Substitutions in a minibinder against a YCII-related protein

The starting design is a 93-residue minibinder directed at a YCII-related domain-containing protein from Actinomycetes. All structures and outcomes here come from a computational model and have not been verified by measurement.

Target: MKYLLTINMHQGLWDGLSEEEHNSVYAAHERFLAATTESGEFICTKAFDSPAASHTVRIREDATEVATGLASDSETFLCGYYLVECASIDRAIELAALVPEARHTAVEVRPIIHEQGKE

Starting binder: SRSALESLREARALRRRIREIAADEGLSPEERNAALTEVARRLRDIAAQGSPGRARLLSRIIRMGVVNQWNLGRNLLRITDNLERELREEIRQ

The two are predicted to dock like this:
């Protein structure tokens, strides 16, 4: 079954980490990619641009409203994800625990129940 | 020393380059990320002379591509500021 592992962060927390802590975050992502690629569970990853490069679109009273930024005003935001395929939600949770943002913020495990589109 | 001064001048030029890349509305997101990754390579070469932890960090940024790099320009500016501070201190000695 496929699961989306969401990577969440916020700028203040990230800026408060040392260069060595940043290095540890990147090293943990490298280990996760290597391990899940070797096991065949890794499908893809995406990293998003900053919230300031994003736009939120709403329709109100038949008018299109476009705002810079994300829909949520939470200090934490989705900055990327891993898409994995594994045997169970228990395995997906084990994988999520290896994602370094689980220590700093959180990693969501989102089961994917429908998939459609190009490759 | 003379090498530290040359490194400081290059780091200052790279900081200006990061700001130029960020302000260039003609770049696609992919082009911007590639340009910032090239800055990271040049910063790594400077850092390798006396800041091995910083050089490792920059090597990982380069190798990982776009993973968890949602604010690459800001992160590189912070690294550049720290590198310049250390180079200025080295020159004073």
């Amino acid at each position: 079954m496929k699961y989306l592992l969401t990577i969440n962060m916020h700028q203040g927390l990230w800026d408060g980490l040392s260069e060595e802590e940043h290095n540890s975050v990147y090293a943990a992502h490298e280990r996760f990619l290597a391990a899940t690629t070797e096991s065949g569970e890794f499908i893809c990853t995406k990293a998003f641009d900053s919230p300031a490069a994003s736009h939120t679109v709403r329709i109100r009273e038949d008018a299109t409203e476009v705002a810079t930024g994300l829909a949520s005003d939470s200090e934490t935001f989705l900055c990327g994800y891993y898409l994995v395929e594994c045997a169970s939600i228990d395995r997906a949770i084990e994988l999520a625990a290896l994602v370094p943002e689980a220590r700093h913020t959180a990693v969501e495990v989102r089961p994917i129940i429908h998939e459609q589109g190009k490759e | 020393s003379r090498s530290a001064l040359e490194s400081l001048r290059e780091a200052r030029a790279l900081r200006r380059r990061i700001r130029e890349i960020a302000a260039d509305e003609g770049l696609s997101p992919e082009e911007r990320n590639a340009a910032l990754t090239e800055v990271a390579r040049r910063l790594r070469d400077i850092a390798a002379q006396g800041s091995p932890g910083r050089a490792r960090l920059l090597s990982r940024i380069i190798r990982m591509g776009v993973v968890n790099q949602w604010n690459l320009g800001r992160n590189l500016l912070r690294i550049t500021d720290n590198l310049e501070r250390e180079l200025r201190e080295e020159i004073r000695q």

The binder's third helix lies along a target helix, with L57, I61 and M64 against the stretch from target E19 to E30. Binder R54 forms a salt bridge with target E19, and R60 and R63 with target E30. The loop that follows sets binder W70 among target M9, Q11, W14, F77 and C79. The fourth helix adds polar contacts with target W14, D15, E19 and H22. Each candidate is built on the baseline, the best design up to that point.

Candidate 1. V66F replaces a loop valine that only grazes target A47. With V66F, the model suggests, the binder may well bind the target more avidly. The phenylalanine rests on target T45, while binder V67 and N68 pick up target Y26 and W14. The larger ring probably reaches a strand surface that valine cannot. V66F joins the baseline.

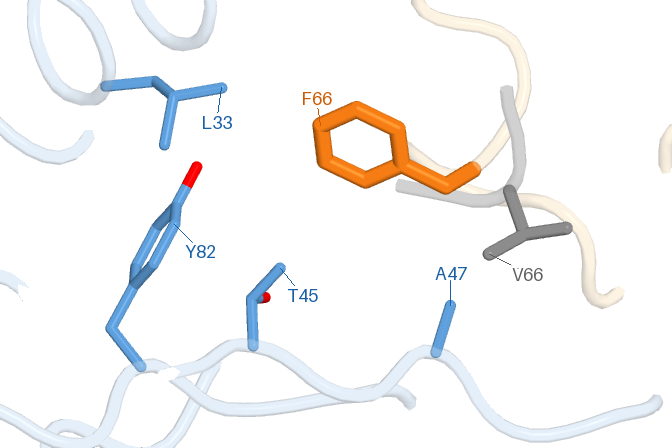
V66F with target L33, T45, A47 and Y82; in the close-ups the old side chain is gray, the new one orange and target residues blue. Only one of the repeated predictions is pictured each time, with dashes for its possible hydrogen bonds; the discussion ignores those that don't recur across predictions.

Candidate 2. R56E reverses the charge of a third-helix residue that brushes target N23. Predicted binding stays about where it was. The glutamate is just as marginal a contact, and binder R60 stops packing on N23. Charge here seems to matter little by itself, and the baseline is unchanged.

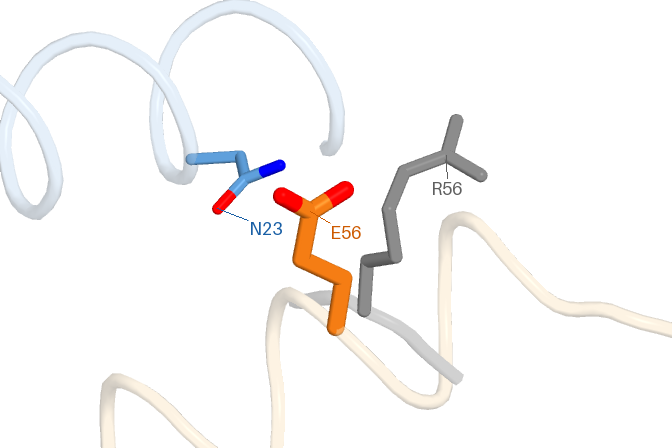
R56E beside target N23.

Candidate 3. R56E/N75D combines the same reversal with a substitution in the fourth helix, where N75 packs against and hydrogen-bonds to target W14. Computed for the pair: tighter binding. D75 keeps both interactions, and E56 still hardly reaches target N23. Since R56E alone is neutral, the gain likely comes from N75D or from the combination. The contacts do not explain it, as D75 even sits near the like charge of target D15. Both substitutions are carried forward.

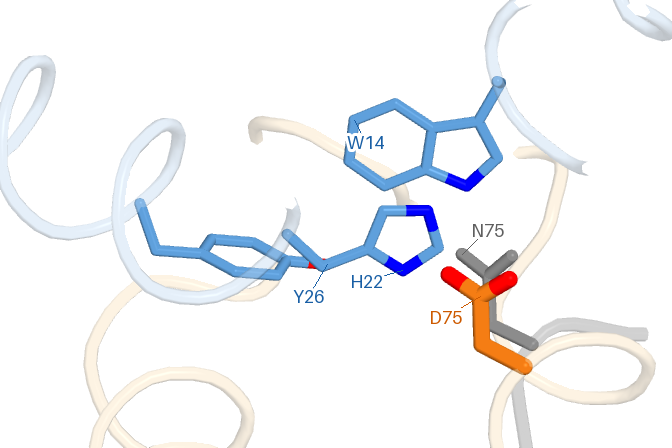
N75D with target W14, H22 and Y26.

Candidate 4. L57K puts a charge in place of the third-helix leucine lying against target E19, H22, N23 and Y26. In the model, this variant looks like a far worse binder than the baseline. Lysine forms a salt bridge with E19 but leaves H22 and Y26, although binder D75 gains a hydrogen bond to the latter. The polar gains apparently cannot repay the lost cover over two rings. Leucine stays.

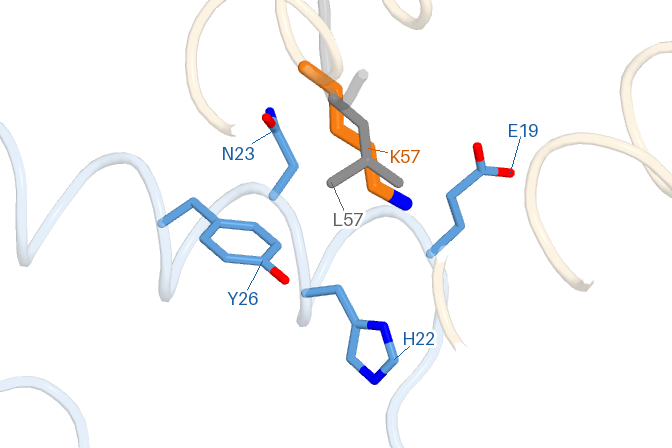
L57K with target E19, H22, N23 and Y26.

Candidate 5. L57Y offers the same four target residues an aromatic side chain. The computed call on binding is favorable. Tyrosine keeps all four contacts and adds a hydrogen bond to target H22. Binder E56 now hydrogen-bonds to target N23, and binder M64 and N71 gain packing, while W70 slips off target C79. Taken with lysine, this suggests that a polar group is welcome as long as the broad packing survives. L57Y enters the baseline.

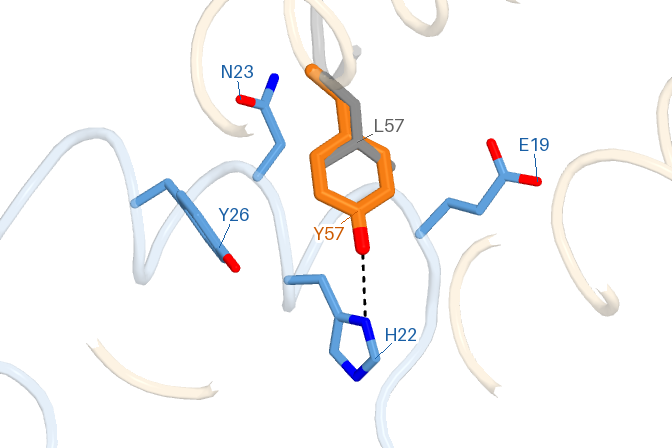
L57Y with target E19, H22, N23 and Y26.

Candidate 6. D75P replaces the aspartate that packs on and hydrogen-bonds to target W14. For predicted binding, this is very harmful. Proline makes no lasting target contact, and the salt bridge from binder R32 to target D49 disappears, as does binder F66's contact with target Y82. Proline cannot make aspartate's side-chain hydrogen bond and may also distort the helix. It is discarded.

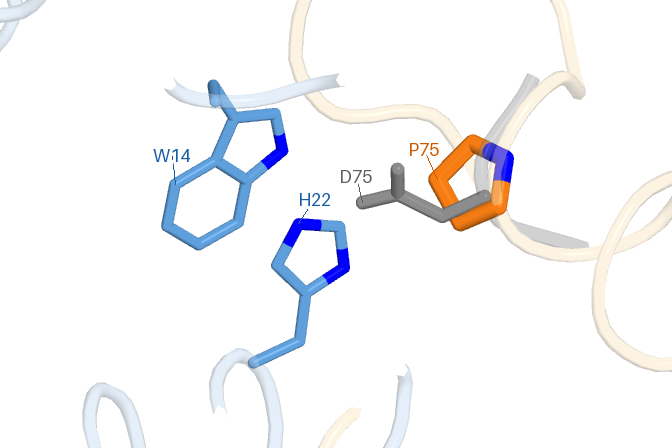
D75P with target W14 and H22.

Candidate 7. F66I exchanges the loop ring, which in the baseline touches target T45 and Y82, for a branched aliphatic side chain. With F66I, the binder is expected to bind less avidly. Isoleucine holds T45 but loses Y82. Like the original valine, it probably lacks the reach to span this patch, so F66 remains.

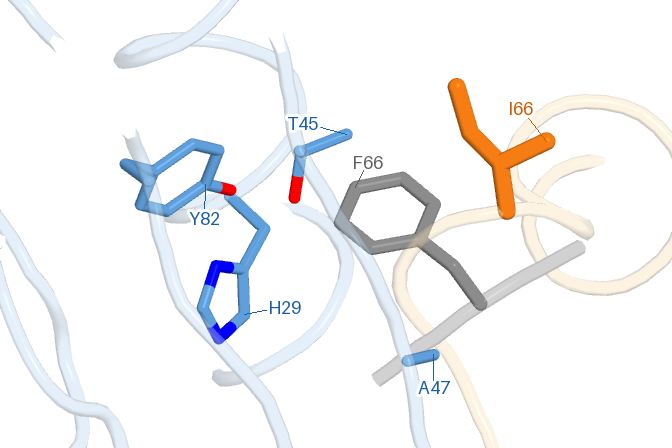
F66I with target H29, T45, A47 and Y82.

Candidate 8. D75Y places a large ring where aspartate meets target W14, close to target D15. Modelled binding goes down sharply. Tyrosine itself is well connected, packing on target W14, D15 and H22 and hydrogen-bonding to Q11 and D15. However, binder W70 loses target W14, F66 loses target Y82, and R32 loses target D49. The bulk may shift the rest of the interface, outweighing the local gains. D75 is retained.

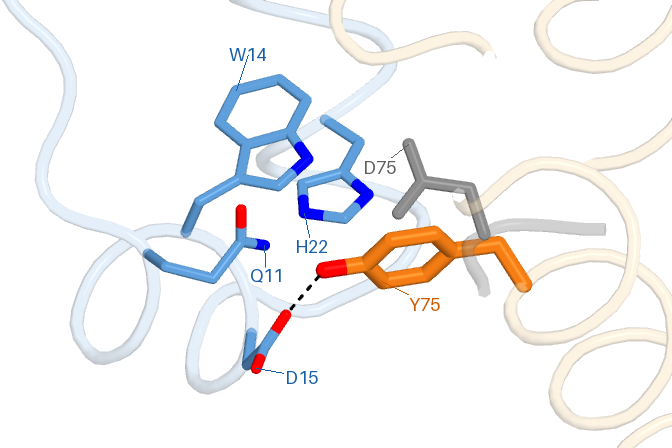
D75Y with target Q11, W14, D15 and H22.

Candidate 9. E56Y replaces the glutamate that now hydrogen-bonds to target N23. Computed for E56Y: much weaker binding. The model finds no reliable placement for the binder, so contacts offer no explanation. Arginine and glutamate are both tolerated, which hints that a rigid ring suits this spot less than a flexible polar chain. The baseline stands.

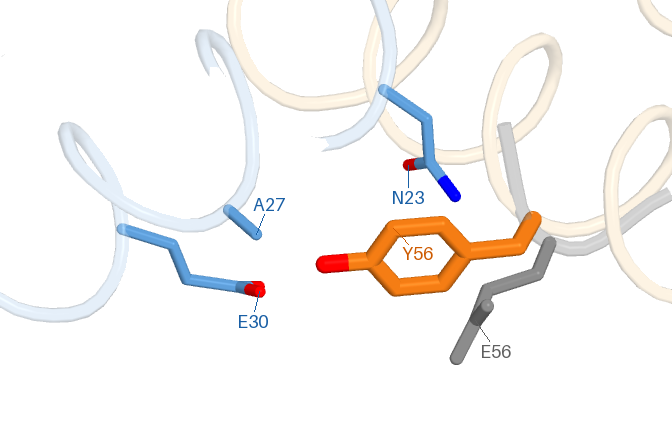
E56Y laid onto the earlier design's pose, with target N23, A27 and E30.

Candidate 10. V67Q alters a loop valine that packs on target I7 and H29 and makes a backbone hydrogen bond to target Y26. The variant looks like a much poorer binder in the prediction, and its docking is uncertain. A longer, polar side chain plausibly fits badly in a small, partly hydrophobic niche. Valine is kept.

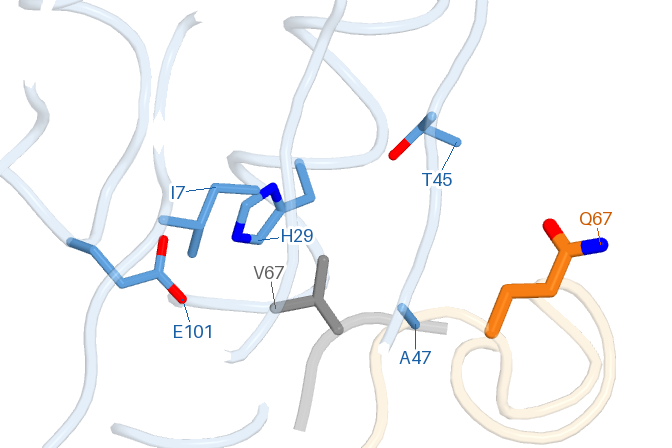
V67Q laid onto the earlier design's pose, with target I7, H29, T45, A47 and E101.

Candidate 11. I79N substitutes a fourth-helix isoleucine that leans on target E19. The predicted effect on binding is strongly unfavorable. Asparagine scarcely reaches E19, binder Y57 loses both its packing and its hydrogen bond with target H22, and binder E56 lets go of target N23. New contacts from binder W70 and D75 do not compensate. Isoleucine may help support the arrangement around Y57, and it stays.

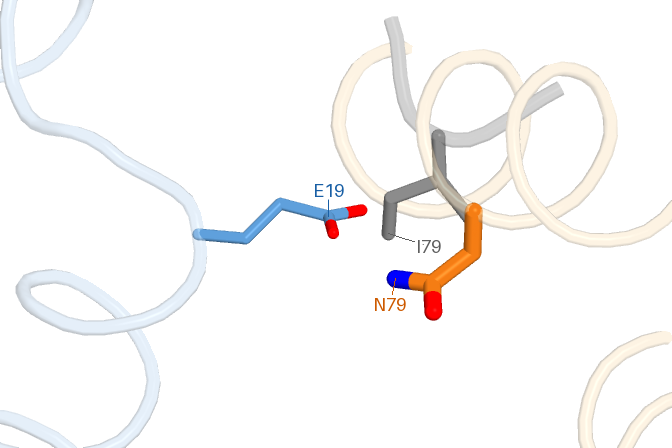
I79N beside target E19.

Candidate 12. I61T/W70H changes a third-helix residue resting on target Y26 and the loop tryptophan that touches target M9, Q11, W14, D49, S50 and F77. For binding as computed, the pair is severely harmful, and no dependable complex emerges. Both substitutions remove hydrophobic surface, but their effects cannot be separated. Neither is adopted.

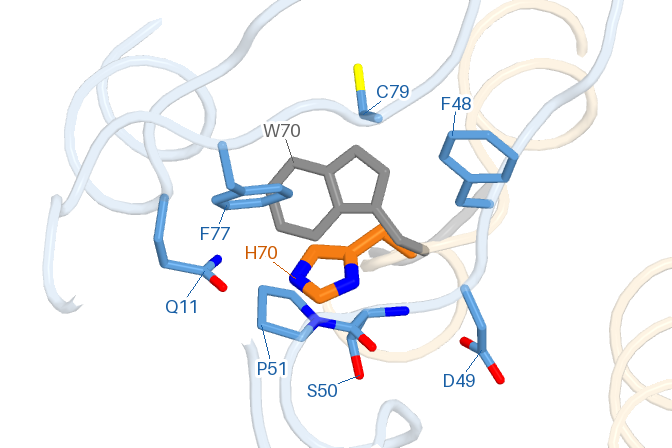
W70H laid onto the earlier design's pose, with target Q11, F48, D49, S50, P51, F77 and C79.

Candidate 13. R54N replaces the third-helix arginine that forms a salt bridge with target E19. With R54N, the prediction is that the binder may well bind far less avidly. The model is unsure where the variant sits. Short, neutral asparagine cannot form that bridge, which may anchor this end of the helix. R54 remains.

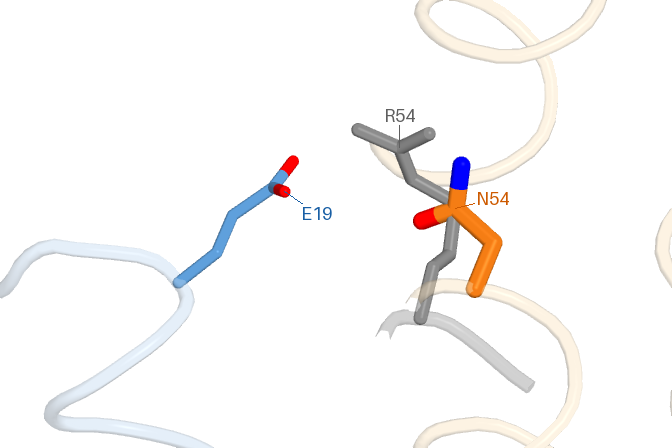
R54N beside target E19.

Candidate 14. N68L swaps out a loop asparagine that packs on target W14 and hydrogen-bonds to target E101. Predicted binding goes down. Leucine keeps W14 and adds target Y26, but the E101 bond is gone, as is the one from binder N71 to target D15. The polar link seems worth more than the extra packing, and the baseline keeps N68.

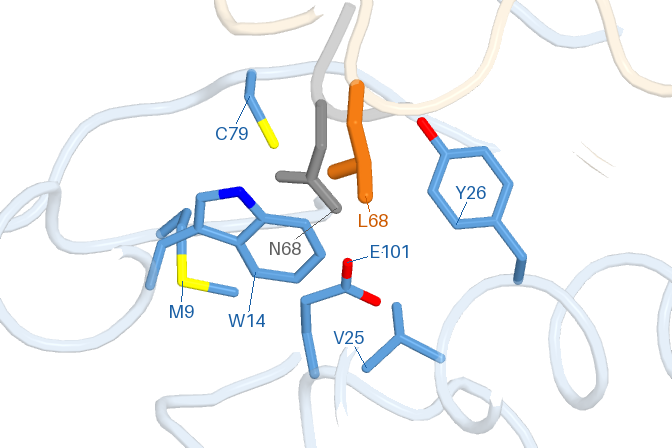
N68L with target M9, W14, V25, Y26, C79 and E101.

Candidate 15. M64K/N68Q lengthens that asparagine and replaces the third-helix methionine lying across target Y26, H29 and E30. Computed for the pair: far weaker binding, with no trustworthy binding geometry. Lysine may put a charge into a packed site, or glutamine may overshoot target E101, and this candidate cannot tell which. Both are dropped.

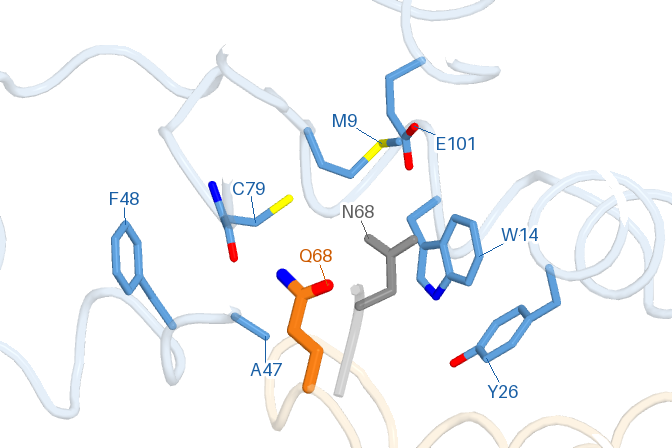
N68Q laid onto the earlier design's pose, with target M9, W14, Y26, A47, F48, C79 and E101.

Candidate 16. W70L changes only the loop tryptophan, which sits between target M9, Q11 and W14 and target D49, S50 and F77. By prediction, the variant looks like a far worse binder than the baseline, and the model cannot settle on its position. Leucine is still hydrophobic, so the site probably needs the size and flat shape of the indole, in keeping with candidate 12. W70 is retained.

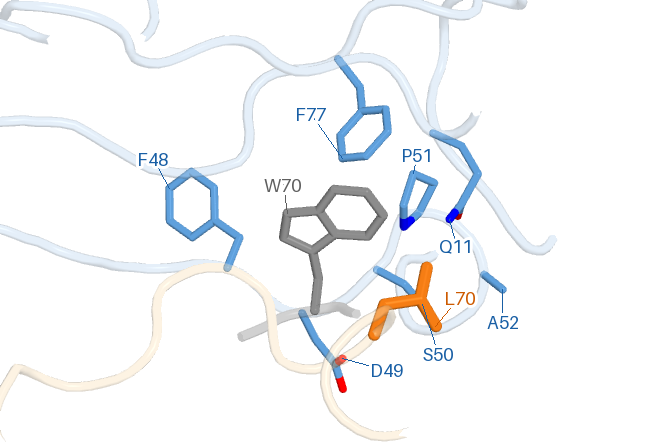
W70L laid onto the earlier design's pose, with target Q11, F48, D49, S50, P51, A52 and F77.

The best design overall is candidate 5, which carries R56E/L57Y/V66F/N75D. It is predicted to bind far better than the starting design, and its interface is modelled with confidence.

Final binder: SRSALESLREARALRRRIREIAADEGLSPEERNAALTEVARRLRDIAAQGSPGRAEYLSRIIRMGFVNQWNLGRDLLRITDNLERELREEIRQ

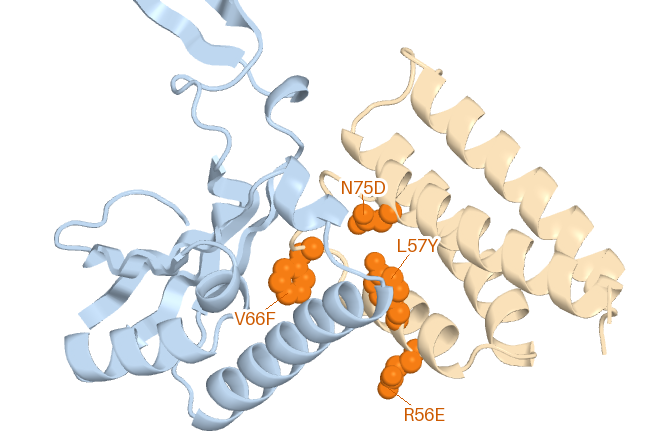
The whole final complex, with the target pale blue, the binder pale orange and the side chains that differ from the start as orange spheres.

Against this target, the predictions favor aromatic side chains at three binder positions: tryptophan at 70 by target W14 and F77, tyrosine at 57 over target H22 and Y26, and phenylalanine at 66 across target T45 and Y82. They also favor valine at 67 against target I7 and H29, and isoleucine at 79 by target E19. Binder I61 and M64 cover target Y26, though each is tested only alongside another substitution.

Among the polar positions, the model prefers arginine at 54 for target E19, asparagine at 68 for target E101, and a small hydrogen-bonding residue at 75 for target W14, with aspartate apparently ahead of asparagine. Binder R32, R60, R63 and R74 meet target acids too, but are untested. The predictions argue against shrinking the aromatic anchors, trading packing for polarity at 57, 67 or 79, and placing tyrosine at 56 or 75 or proline at 75. Added contacts at one position do not appear to pay when they cost established ones.